Antibody variants against Q10081, one side chain at a time

The target is the protein with UniProt accession Q10081: MSNLEFVYKYFNSLDVKELYDIYLLRTNVFVVEQKCAYPEVDEIDLKCGHLMLRNANGKLVAYARLIPEQQQTVRIGRVVVDPDERKNGYGRKLMLQALETSKQEFSSSKTFVLSSQEYAQPLYRSVGFKKCSDAYLEDGIPHVEMRLEL

The starting antibody Fv, with VH and VL each numbered sequentially: VH: QVQLVQSGAEVKKPGSSVKVSCKASGYTFTSYWMHWVRQAPGQGLEWIGEIDPFDSSTDYNQKFKGRATITADKSTSTAYMELSSLRSEDTAVYYCAREGYQFFETPFDYWGQGTLVTVSS VL: QIQLTQSPSSLSASVGDRVTITCSASQYIMYMFWYQQKPGKAPKAWIWGASELESGVPSRFSGSGSGTDYTLTISSLQPEDFATYYCQQYESYPLTFGGGTKVEIK

Every structure and binding outcome here comes from prediction, and none from experiment.

Q: VH Phe103, in CDR-H3, rests against the target's Val79, Ala120 and Leu123. What happens on changing Phe103 to Val?

A: The modelled interaction stays about the same, and the starting design remains the incumbent, the best so far. Valine keeps target Leu123 and picks up Tyr119, though a few VL contacts disappear. A smaller hydrophobic side chain seems adequate here.

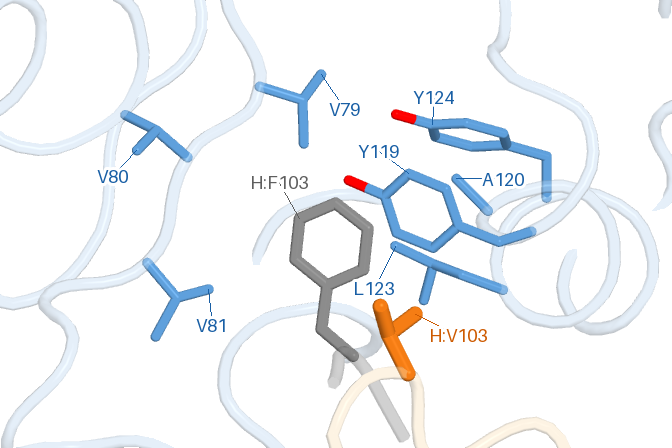
VH Phe103 to Val, with the old side chain gray, the new one orange, and target residues including Val79, Tyr119, Ala120 and Leu123 blue. Here and below, any dashes link polar atoms that lie close in one sampled model; some don't hold up in repeat predictions, and the text doesn't count them.

Q: VL Tyr93, in CDR-L3, lies against target Glu118 and hydrogen-bonds to Arg125. How does Tyr93 to Asn fare?

A: The modelled interaction gets much weaker, and the mutant has no reliable placement on the target. Asparagine can form hydrogen bonds but probably lacks the ring's reach and surface.

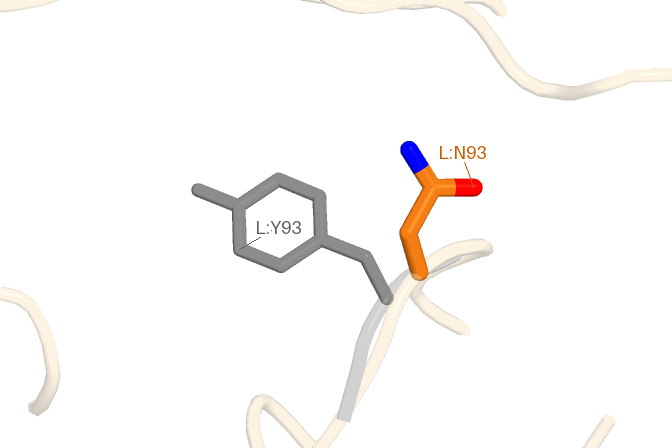
VL Tyr93 to Asn, with the incumbent overlaid on the mutant's pose.

Q: VL Glu91, in the same loop, only grazes target Gln117, Glu118, Ile141 and Pro142. What does Glu91 to Val do?

A: It makes the modelled interaction far weaker. No dependable pose emerges, and glutamate's faint contacts do not explain so large a loss.

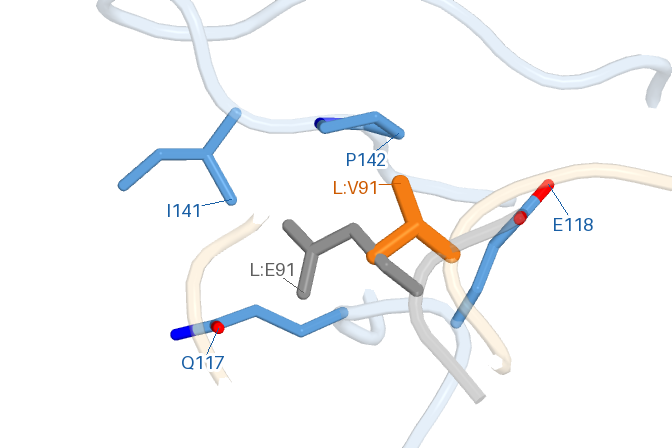
VL Glu91 to Val, beside target Gln117, Glu118, Ile141 and Pro142.

Q: At that same lightly touching position, what about VL Glu91 to Thr?

A: The modelled interaction gets slightly stronger, and this mutant becomes the incumbent. Threonine sits against target Pro142. Valine has nearly the same shape and also removes the charge, so keeping a polar group may be what matters.

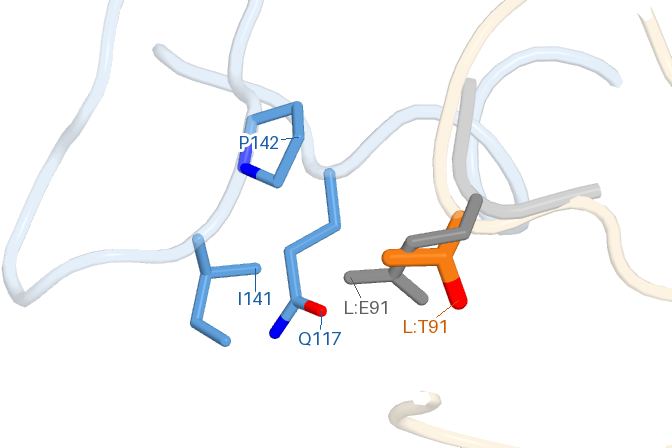
VL Glu91 to Thr, near target Gln117, Ile141 and Pro142.

Q: VH Phe104, in CDR-H3, leans on target Arg86. What follows from Phe104 to Arg?

A: A much weaker modelled interaction, with no trustworthy binding pose. The change removes an aromatic ring and puts a positive charge near the target's arginine, and either could be costly.

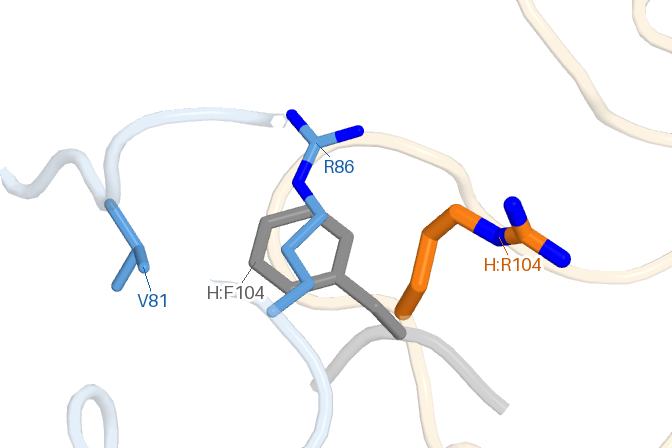
VH Phe104 to Arg, with target Val81 and Arg86.

Q: And if the ring against target Arg86 gains a hydroxyl, through VH Phe104 to Tyr?

A: The modelled interaction gets stronger, and the change is carried forward. Tyrosine still meets target Arg86, adds packing against Val81 and Tyr119, and hydrogen-bonds to the Val81 backbone. That bond plausibly anchors the ring in a snugger position.

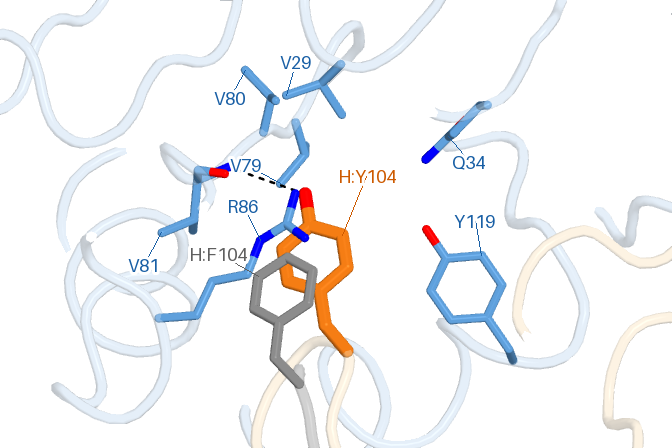
VH Phe104 to Tyr, among target residues including Val81, Arg86 and Tyr119.

Q: In this incumbent, VL Tyr93 rests on target Glu118. How does Tyr93 to Lys compare?

A: The modelled interaction becomes far weaker, and the antibody's position is uncertain. Lysine could in principle pair with glutamate, but this result and the asparagine mutant both suggest that the site depends on tyrosine's broad ring.

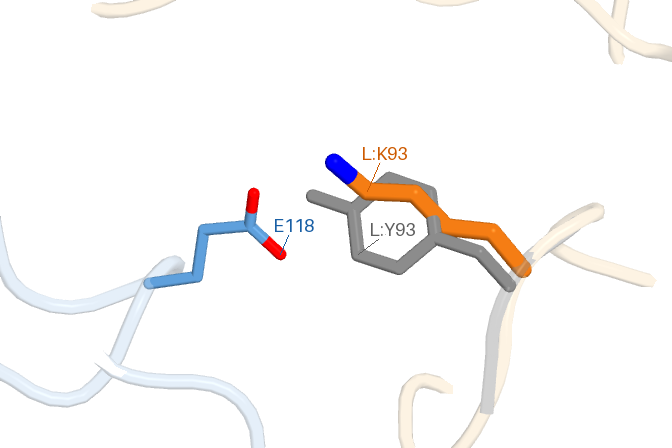
VL Tyr93 to Lys near target Glu118, with the incumbent overlaid on the mutant's pose.

Q: VH Glu105, in CDR-H3, lies alongside target Lys87. What is the effect of Glu105 to Gln?

A: The modelled interaction gets weaker, so glutamate stays. Glutamine makes no consistent target contact. Elsewhere, VH Thr30 and Asp52 gain contacts with target Arg125, and VH Trp33 with target Gln121. However, salt bridges vanish from VH Glu50 and Glu99 to target Arg125, and from VH Asp52 to target Lys130. Losing the charge may let the whole interface shift.

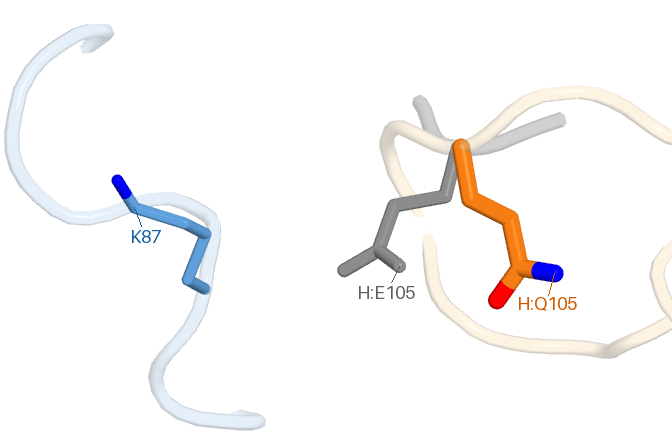
VH Glu105 to Gln, beside target Lys87.

Q: What about shortening that side chain beside target Lys87, with VH Glu105 to Asp?

A: This gives a stronger modelled interaction and a new incumbent. Aspartate touches Lys87 and forms a salt bridge with it. VH Gln102 also gains contacts with target Lys87 and the Gly89 backbone, while VH Tyr101 loses touch with target Pro122. The shorter acid appears to position its charge better.

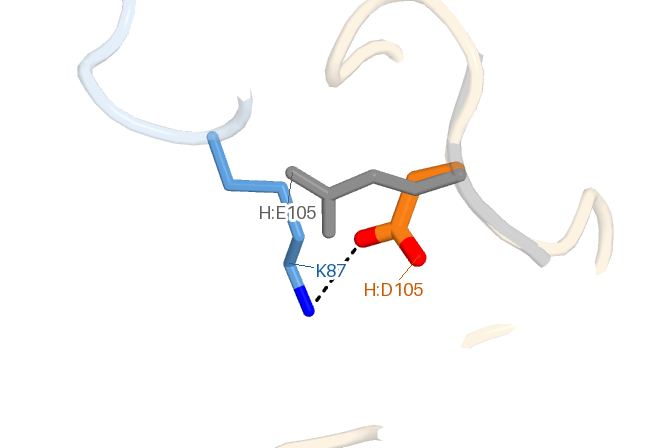
VH Glu105 to Asp, beside target Lys87.

Q: VL Glu54, in CDR-L2, has its own salt bridge to target Lys87. What does Glu54 to Trp bring?

A: The modelled interaction weakens sharply, leaving no convincing pose. Tryptophan cannot replace the charge pair, and its bulk may also be hard to accommodate.

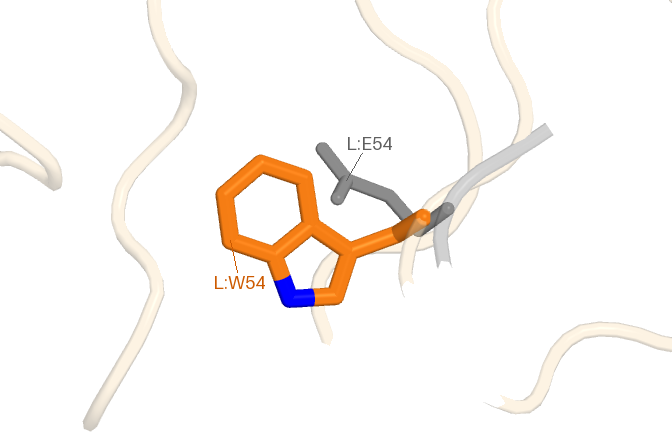
VL Glu54 to Trp, with the incumbent overlaid on the mutant's pose.

Q: VH Glu99, in CDR-H3, touches target Pro122 and forms a salt bridge with Arg125. How does Glu99 to Met do?

A: Here the modelled interaction gets much weaker, and the complex cannot be predicted with confidence. Methionine is roughly the same size, which points to the missing charge as the likely cause.

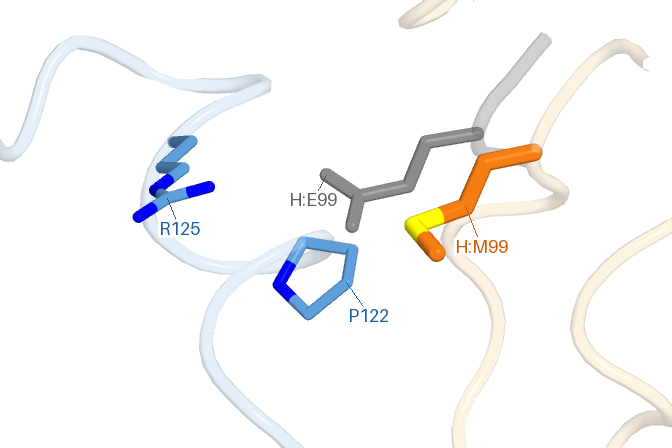
VH Glu99 to Met, with target Pro122 and Arg125.

Q: VH Asp52, in CDR-H2, makes a salt bridge to target Lys130. What comes of Asp52 to Val?

A: The result is a far weaker modelled interaction, without a settled pose. Valine probably leaves the lysine less well paired, and it might also disturb the loop's shape.

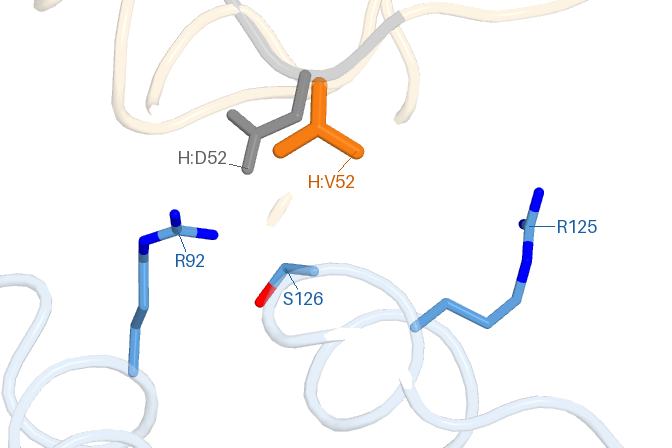
VH Asp52 to Val with target Arg92, Arg125 and Ser126, the incumbent overlaid on the mutant's pose.

Q: VH Tyr104 contacts target Val81, Arg86 and Tyr119 and hydrogen-bonds to the Val81 backbone. What about Tyr104 to Leu?

A: The modelled interaction gets much weaker, and no reliable arrangement is found. Leucine has neither ring nor hydroxyl. Taken with phenylalanine and arginine, it suggests that this position needs an aromatic ring, with the hydroxyl as a bonus.

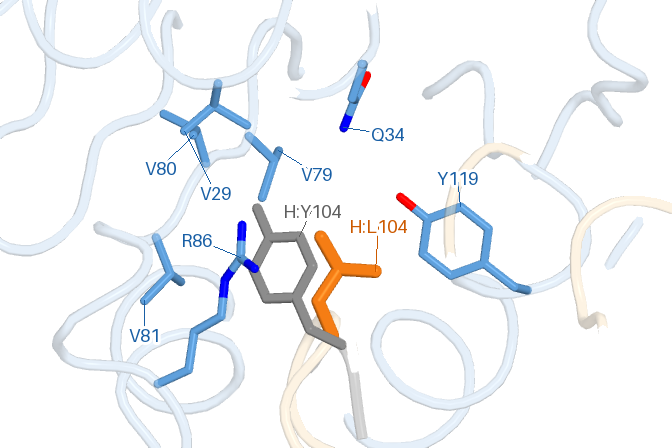
VH Tyr104 to Leu, among target residues including Val81, Arg86 and Tyr119.

Q: VH Gln102, in CDR-H3, touches target Lys87 and hydrogen-bonds to the Gly89 backbone. What happens with Gln102 to Glu?

A: The modelled interaction grows stronger, and the change is kept. Glutamate retains those contacts and adds a hydrogen bond to the Lys87 backbone. VH Tyr101 regains target Pro122, and VL Ala50 meets target Glu33. A carboxylate accepts hydrogen bonds through both oxygens, which likely suits the backbone NH groups of this positively charged loop.

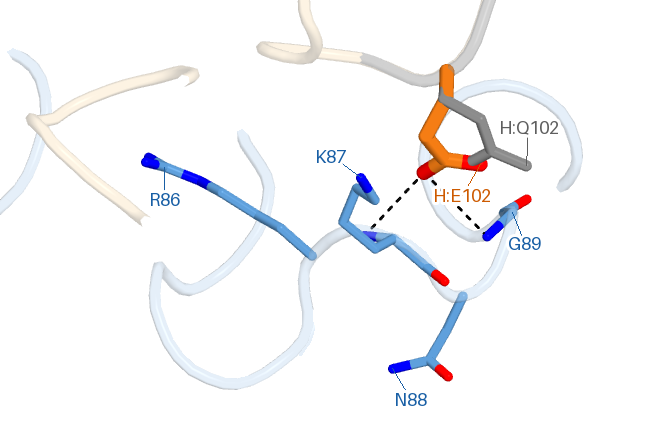
VH Gln102 to Glu, beside target Arg86, Lys87, Asn88 and Gly89.

The best design overall combines VL Glu91 to Thr with VH Phe104 to Tyr, Glu105 to Asp and Gln102 to Glu. Its modelled interaction is much stronger than the starting design's, and its interface is predicted with confidence.

Its sequence is: VH: QVQLVQSGAEVKKPGSSVKVSCKASGYTFTSYWMHWVRQAPGQGLEWIGEIDPFDSSTDYNQKFKGRATITADKSTSTAYMELSSLRSEDTAVYYCAREGYEFYDTPFDYWGQGTLVTVSS VL: QIQLTQSPSSLSASVGDRVTITCSASQYIMYMFWYQQKPGKAPKAWIWGASELESGVPSRFSGSGSGTDYTLTISSLQPEDFATYYCQQYTSYPLTFGGGTKVEIK

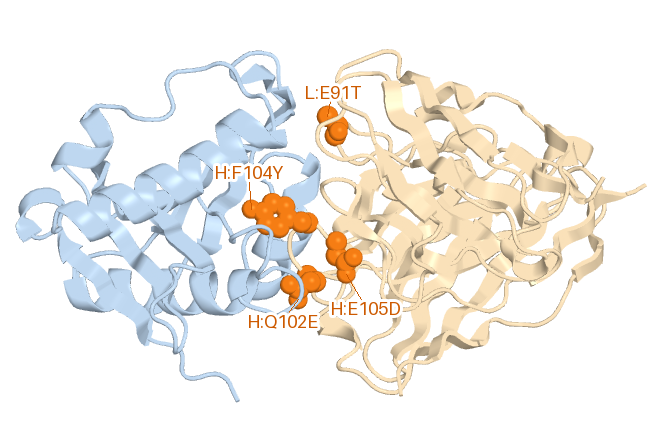
The whole final complex, with the target pale blue, the binder pale orange, and side chains that differ from the start as orange spheres.

The predictions favor a binder that meets this target's basic residues with well-placed acids. Around target Lys87, that means glutamate at VH 102, aspartate at VH 105 and glutamate at VL 54. Target Arg125 pairs with VH Glu50 and Glu99, target Lys130 with VH Asp52 and Asp55, and target Lys131 with VH Asp59, though of these five acids only Glu99 and Asp52 are tested here.

They also favor tyrosine at VH 104, reaching the target's Val81 backbone, and at VL 93, against target Glu118 and Arg125. VH 103 covers a hydrophobic patch around target Leu123 about equally well with phenylalanine or valine, and VL 91 slightly prefers threonine to glutamate beside target Pro142. VH Trp33 and Tyr101 and VL Tyr31 and Tyr90 supply further aromatic contacts whose importance is untested.

The changes to avoid, by these predictions, are neutral replacements for the acids facing target Lys87, Arg125 and Lys130, non-aromatic side chains at VH 104 or VL 93, and valine at VL 91.